Client: The target is a mobile element protein from Flavobacteriales: MNNYQTSDKLREMRLNAMAELHTQYMKSKENHNLTTDEYLALLVDHEWEDRQNKKIDRLYKTAYFRQRLL

The starting binder is a nanobody, numbered sequentially along its chain: QVQLVESGGGSVQAGGSLRLSCAASGSTSSIKVMAWFRQAPGKGREGVAVIYRFPVTADAVKGRFTISQDNAKNTLYLQMNSLKPEDTAMYYCAASSSVRLFLVFLGGTADVYWGQGTQVTVSS

Backbone model:
Amino acid sequence: MNNYQTSDKLREMRLNAMAELHTQYMKSKENHNLTTDEYLALLVDHEWEDRQNKKIDRLYKTAYFRQRLL
Amino acid sequence: QVQLVESGGGSVQAGGSLRLSCAASGSTSSIKVMAWFRQAPGKGREGVAVIYRFPVTADAVKGRFTISQDNAKNTLYLQMNSLKPEDTAMYYCAASSSVRLFLVFLGGTADVYWGQGTQVTVSS
């Protein structure tokens, strides 16, 4: 697999936080001694955090709109 | 706001040991990731160890340095054994509410809290 093909696919799937972390990991030349599960956890947690932040944003906007309609 | 205060630095002969501490205060309940970085004179700041759900150490210090933390006291530790002159640097504690601290550890950029640093000097 080439250096950036996976990151490009992640971005196409709208997994931008995963793509960001994976791109930086591939640029690093150091052996970090992460197991496959540990690295997967980092990718998932970063994407999950990003989505939770966006969800909180939508909830604030929804509560604001509901307040104005009532 | 989070404040980080390092301690435990000093001078030691090669082969010796030191234990660094980093005390976190302020809005510490939001901290998810903590790390140690170091900066030698004339070089960039580099990652040494980071701890989240599991510890990760840089290759240069693997087997010699151990990162740990006491969540009850919001204190991060770095046990440094078998010290070498190459380990001479200013050591910084870092913390973040986000896994993005791993981006900084990997050489990227992100907003994180930094301590003021503690000097470690290893003489031959």

All structures and outcomes here are computed predictions, not experimental measurements.

True or false: compared with the starting design, Y52I in CDR2 changes predicted binding very little.

Consultant: True. The binder's Y52 lies against target L42 and D45 and hydrogen-bonds to D45. Isoleucine keeps only the L42 contact, while binder F102 picks up target L21 and Y25. That hydrogen bond seems dispensable, or its loss is offset. The starting design remains the baseline, the best so far.

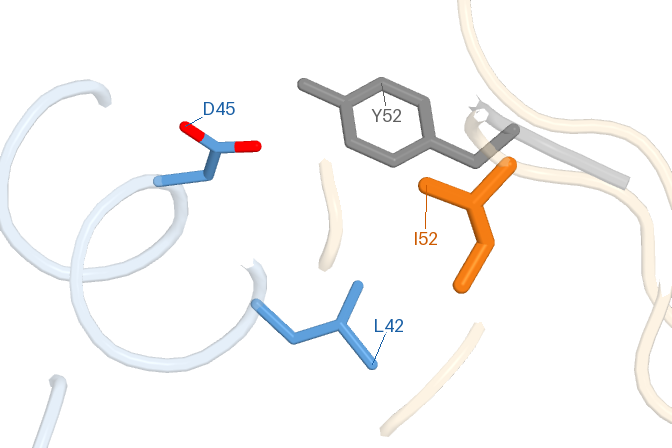
Y52I beside target L42 and D45, with the old side chain gray, the new one orange and target residues blue. Throughout, dashed lines are the polar contacts of just the one model drawn; the description keeps to bonds found in a majority of the models.

Client: Is the F105Y candidate, altered in CDR3, a stronger binder than the baseline?

Consultant: Yes, it is predicted to be far stronger, and it becomes the baseline. F105 only grazes H32 in a target loop. Tyrosine rests against that histidine and hydrogen-bonds to it, and binder D59 gains a bond to the H32 backbone. The added hydroxyl plausibly helps seat the ring there.

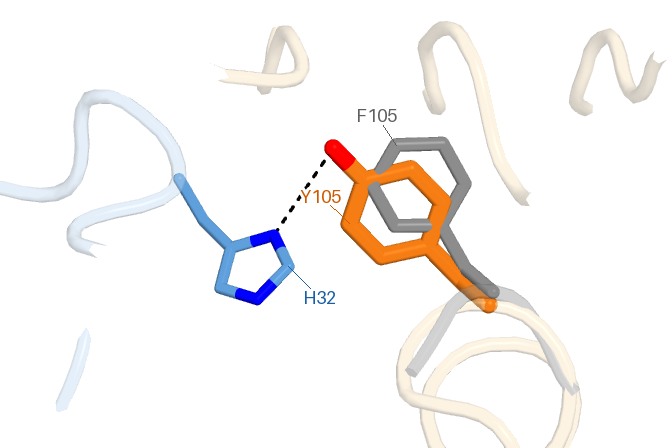
F105Y with target H32.

Client: Does Y105V reduce the binder's hold on the target?

Consultant: Yes, the predicted hold drops sharply, and no reliable binding arrangement emerges. Valine has neither the ring nor the hydroxyl that Y105 presents to target H32, and is probably too short to reach it.

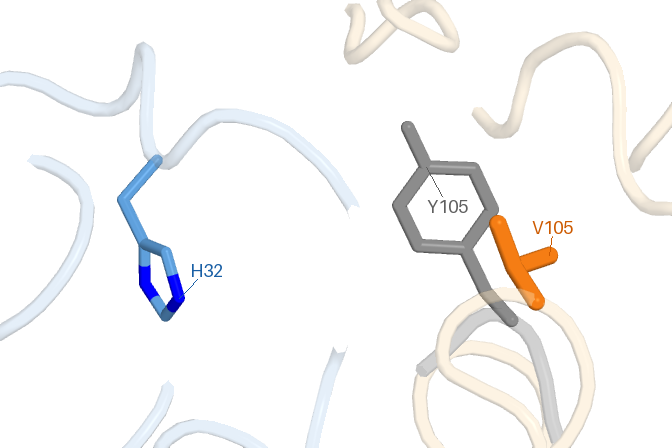
Y105V with target H32.

Client: True or false: K32N in the binder's CDR1 makes little difference.

Consultant: True, predicted binding is about level, so K32 stays. The lysine forms a salt bridge with target E49, whereas asparagine finds no lasting partner. The hydrogen bonds from binder D59 and Y105 to target H32 also disappear, so none of these polar links looks essential.

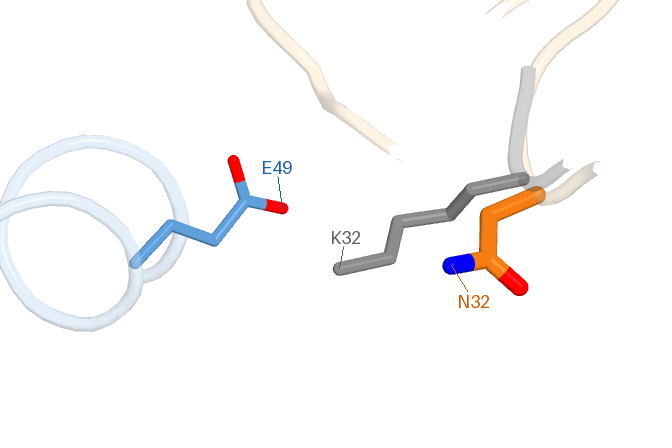
K32N with target E49.

Client: Does V56Y in CDR2 make a stronger binder?

Consultant: No, a much weaker one in the prediction. V56 nestles against target H32 and L34, but tyrosine keeps only L34. Binder F54 also loses target L42, and binder D59 and L106 lose contacts with H32. The large ring probably crowds a spot suited to a compact side chain.

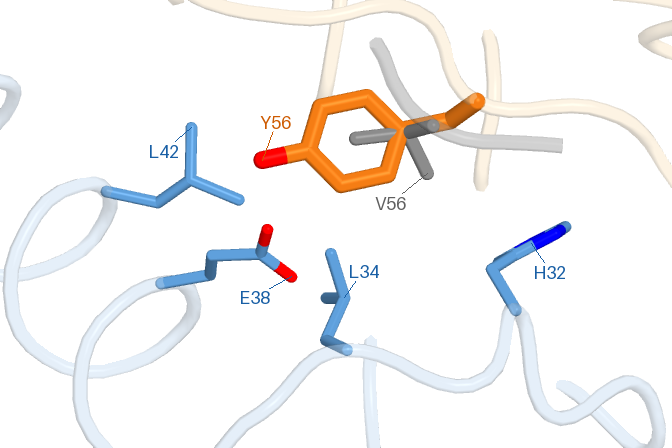
V56Y among target H32, L34, E38 and L42.

Client: Does L103I in CDR3 loosen the hold?

Consultant: No, the computed hold is essentially unaffected. Both side chains sit against E20 and L21 on a target helix, and isoleucine also reaches Q24. They match in size and hydrophobicity, which may explain the tolerance. The baseline keeps L103.

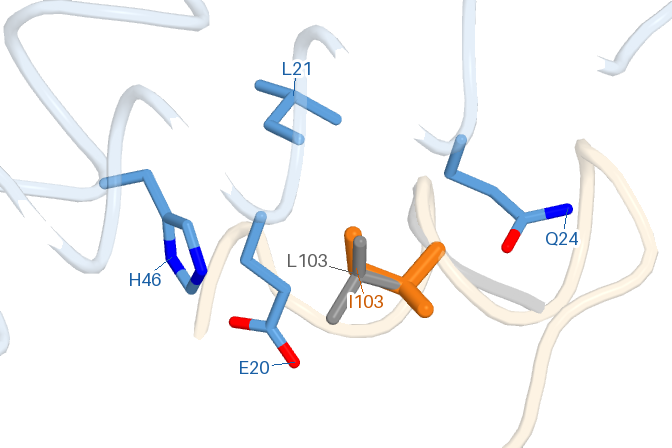
L103I with target E20, L21, Q24 and H46.

Client: True or false: Y105H leaves binding much as it is.

Consultant: False, predicted binding deteriorates severely, and the complex cannot be modelled with confidence. Histidine is aromatic and can form hydrogen bonds, but it is shorter and more polar than tyrosine. Tyrosine's fit against target H32 seems to depend on its particular reach and shape.

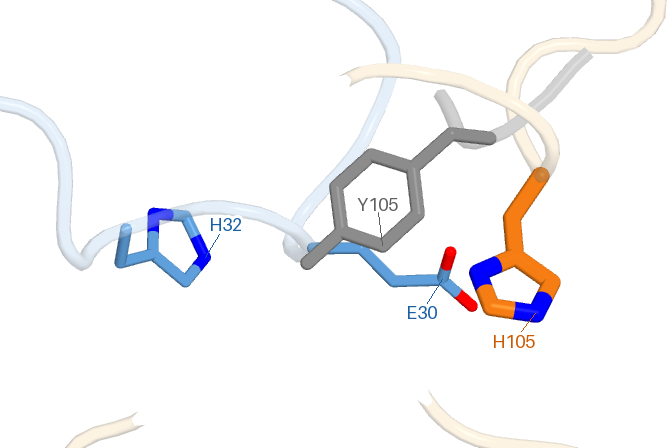
Y105H near target E30 and H32.

Client: Is the candidate with L106S in CDR3 stronger than the baseline?

Consultant: No, it is predicted to be far weaker, with no dependable placement on the target. L106 presses against target Q24, Y25 and H32, and its backbone hydrogen-bonds to Q24. A small, polar serine would presumably leave that surface uncovered.

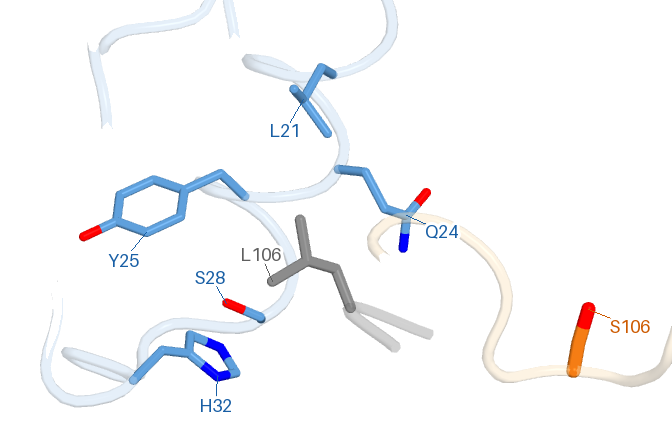
L106S, laid onto the earlier design's pose, with target L21, Q24, Y25, S28 and H32.

Client: Does L106H reduce the hold?

Consultant: Yes, the expected hold is greatly reduced, again without a trustworthy arrangement. Histidine offers more bulk than serine, yet apparently cannot replace leucine against target Q24, Y25 and H32. That suggests the site needs a nonpolar side chain as well as volume.

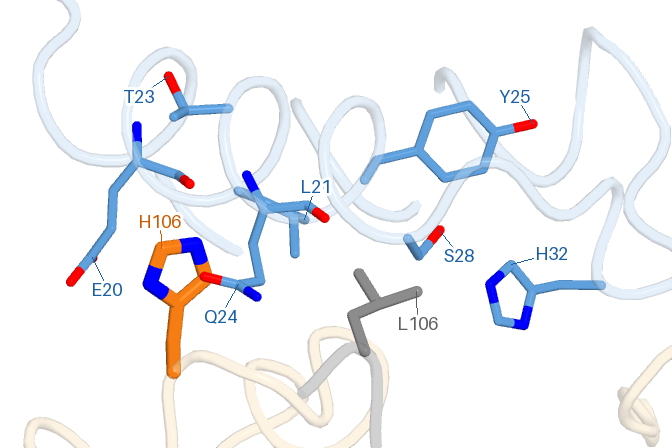
L106H, laid onto the earlier design's pose, near target L21, Q24, Y25 and H32.

Client: True or false: G108D in CDR3 hardly alters binding.

Consultant: False, predicted binding falls steeply, and the binder's position becomes uncertain. G108 only brushes target Q24, so lost contacts explain little. Aspartate adds bulk and charge where there may be no room, and it could restrict a bend that glycine allows.

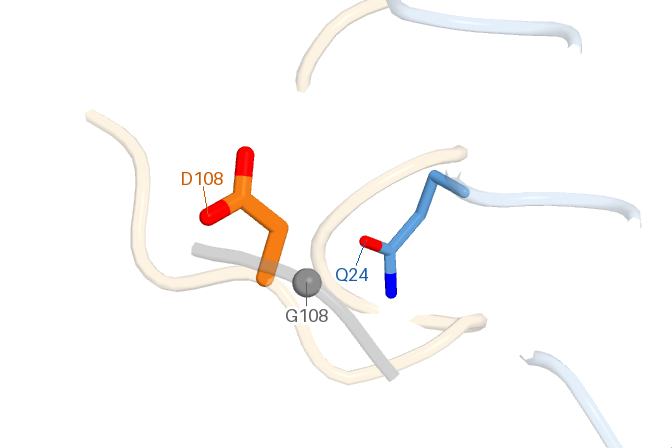
G108D with target Q24.

Client: Does L106Y bind more strongly than the baseline?

Consultant: No, it is predicted to be weaker. Tyrosine keeps target Q24 and Y25 and adds S28, but gives up leucine's contact with H32 and the backbone bond to Q24. Binder Y105 also loses its hydrogen bond to H32. The ring seems to fit only in a shifted position.

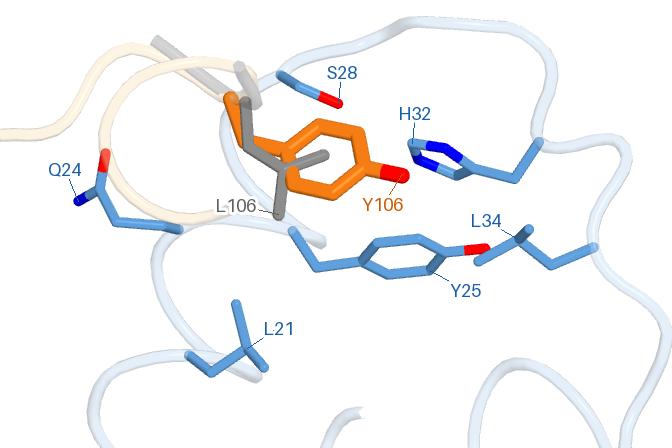
L106Y among target L21, Q24, Y25, S28, H32 and L34.

Client: Does L106F weaken the hold?

Consultant: No, the predicted hold becomes firmer, and this candidate is the new baseline, carrying F105Y along. Phenylalanine keeps leucine's side-chain contacts with target Q24, Y25 and H32 and extends to L21, although the backbone bond to Q24 is absent from this model. A larger, wholly nonpolar side chain probably fills the site better.

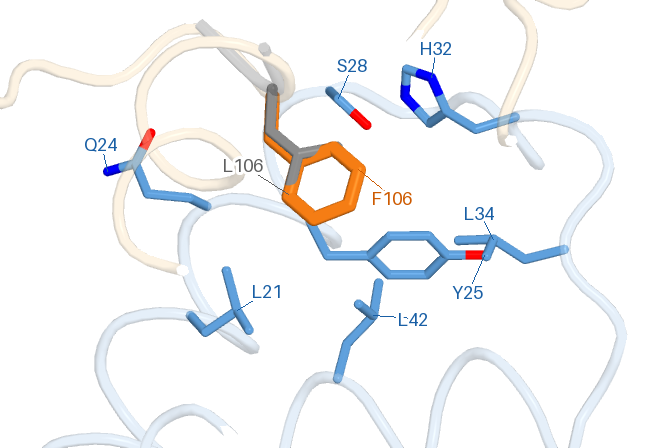
L106F among target L21, Q24, Y25, H32, L34 and L42.

Client: True or false: F102L in CDR3 has little effect on binding.

Consultant: False, predicted binding deteriorates. F102 leans on L42 in a target helix, while leucine scarcely reaches L42 or L21. Binder Y52 also loses L42 and moves its hydrogen bond from target D45 to E49. The smaller side chain likely leaves a gap that new polar contacts do not make up for.

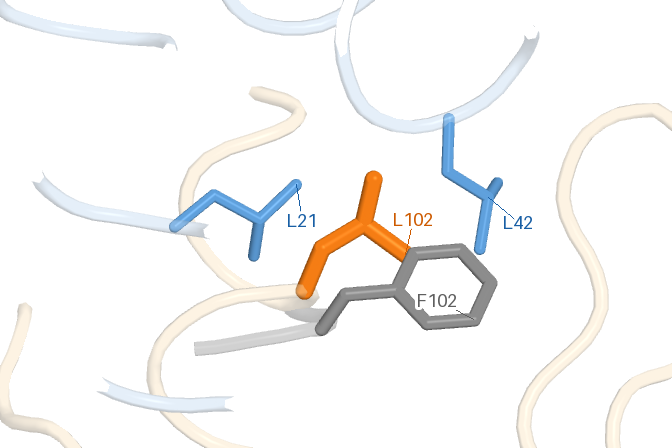
F102L with target L21 and L42.

Client: Is the candidate with T57H in CDR2 any stronger?

Consultant: No, the two are predicted to be equivalent, so T57 stays. Threonine hydrogen-bonds to target N33, and its backbone bonds to both H32 and N33. Histidine keeps only the backbone bond to N33, but the binder's framework residue K62 gains a bond to N33, perhaps compensating.

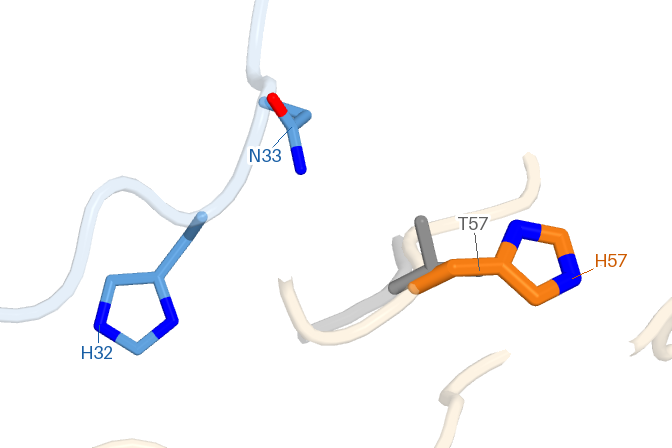
T57H with target H32 and N33.

Client: Does F54A in CDR2 reduce the hold?

Consultant: Yes, the computed hold is weaker. F54 covers a largely hydrophobic patch of target L34, E38, A41 and L42, whereas alanine just skims E38. Binder V99 and F106 pick up L42, but apparently cannot substitute for the missing ring.

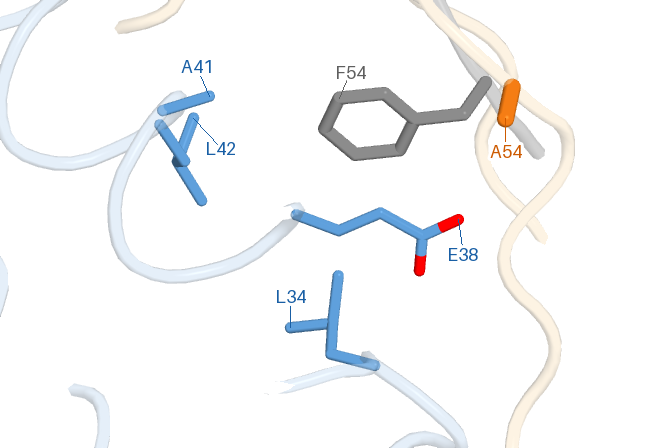
F54A with target L34, E38, A41 and L42.

Client: True or false: V99K in CDR3 leaves binding nearly unchanged.

Consultant: False, predicted binding is far worse. Lysine retains valine's backbone bond to target E49 and lies along D45 and E49, yet forms no salt bridge with either. Meanwhile, binder K32 loses its bridge to E49 and binder Y52 loses its packing on D45. The long, charged chain may displace its neighbors, since losing that bridge is tolerated in K32N.

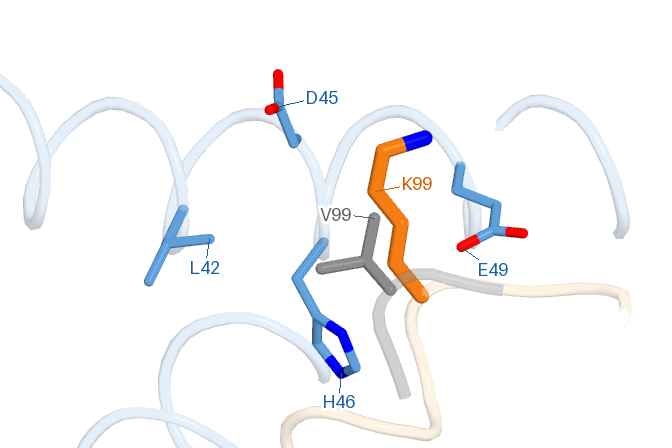
V99K with target L42, D45, H46 and E49.

Client: Does G108A give a stronger binder?

Consultant: No, it is predicted to be much weaker, with no convincing bound arrangement. In the current baseline, the G108 backbone hydrogen-bonds to target Q24. Since even a methyl group fares badly, as aspartate does, tight space or backbone shape is a likelier explanation than charge.

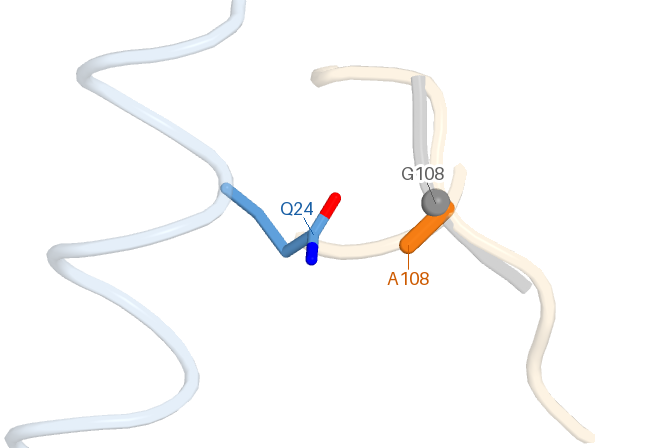
G108A with target Q24.

Client: Does F102W lessen the hold?

Consultant: No, the modelled hold is firmer, and this replacement joins the baseline. Tryptophan keeps the contact with target L42 and extends to H46. Binder V99 gains a backbone bond to H46, and binder R100 a salt bridge with target E20, though binder F54 loses L34 and A41. Together with the leucine result, this suggests the position rewards a broad aromatic surface.

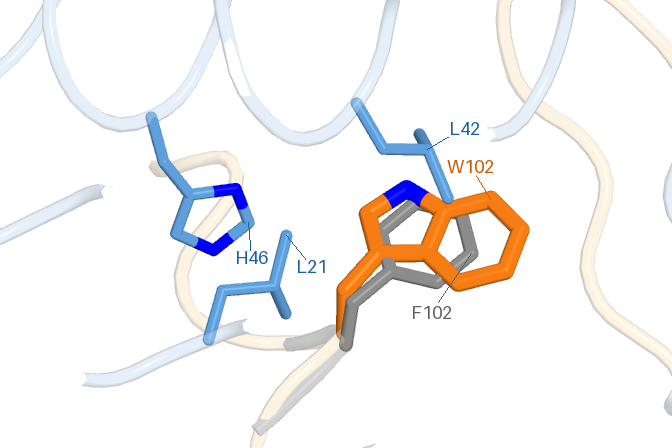
F102W with target L21, L42 and H46.

Client: True or false: F106Y changes binding very little.

Consultant: False, predicted binding deteriorates greatly. In this baseline, F106 contacts target L21, Q24, Y25, H32 and L34, and its backbone bonds to Q24. Tyrosine retains only the packing against Q24 and Y25. Its hydroxyl probably cannot settle beside the leucines, consistent with the other polar replacements here.

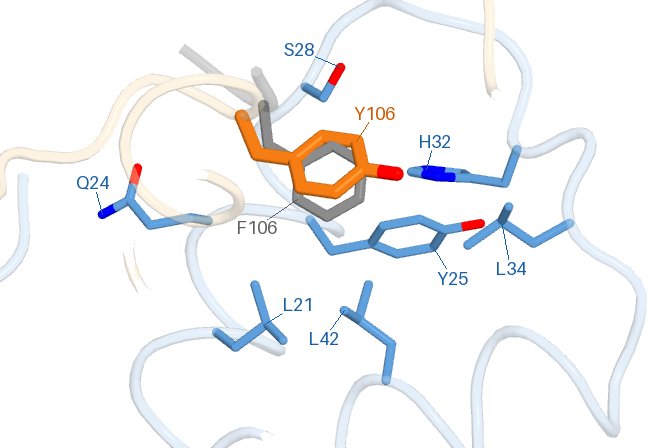
F106Y among target L21, Q24, Y25, H32, L34 and L42.

Client: Which design is best overall?

Consultant: The one combining F105Y, L106F and F102W. Its interface is modelled confidently, and it is predicted to bind far better than the starting design: QVQLVESGGGSVQAGGSLRLSCAASGSTSSIKVMAWFRQAPGKGREGVAVIYRFPVTADAVKGRFTISQDNAKNTLYLQMNSLKPEDTAMYYCAASSSVRLWLVYFGGTADVYWGQGTQVTVSS

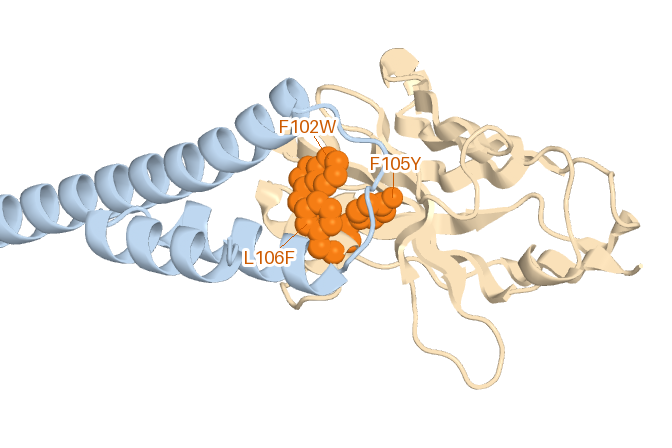
The whole final complex, with the target pale blue, the binder pale orange and side chains that differ from the start as orange spheres.

Client: What does this target want from a binder?

Consultant: The predictions favor aromatic side chains matched to each site. In CDR3, that means tryptophan at 102 against target L42 and H46, tyrosine at 105 against target H32, and phenylalanine at 106 among target L21, Q24, Y25, H32 and L34. The Y105 hydrogen bond is absent from the final model, so its packing may matter more. In CDR2, the predictions favor keeping F54 against target E38 and L42, with a compact valine at 56. They also favor valine at 99 and glycine at 108.

Binder positions 32, 52, 57 and 103 each tolerate the replacement tried, so several individual polar contacts appear negotiable. The predictions argue against smaller side chains at 54, 102 and 105, polar ones at 106, tyrosine at 56, lysine at 99, and even a small side chain at 108.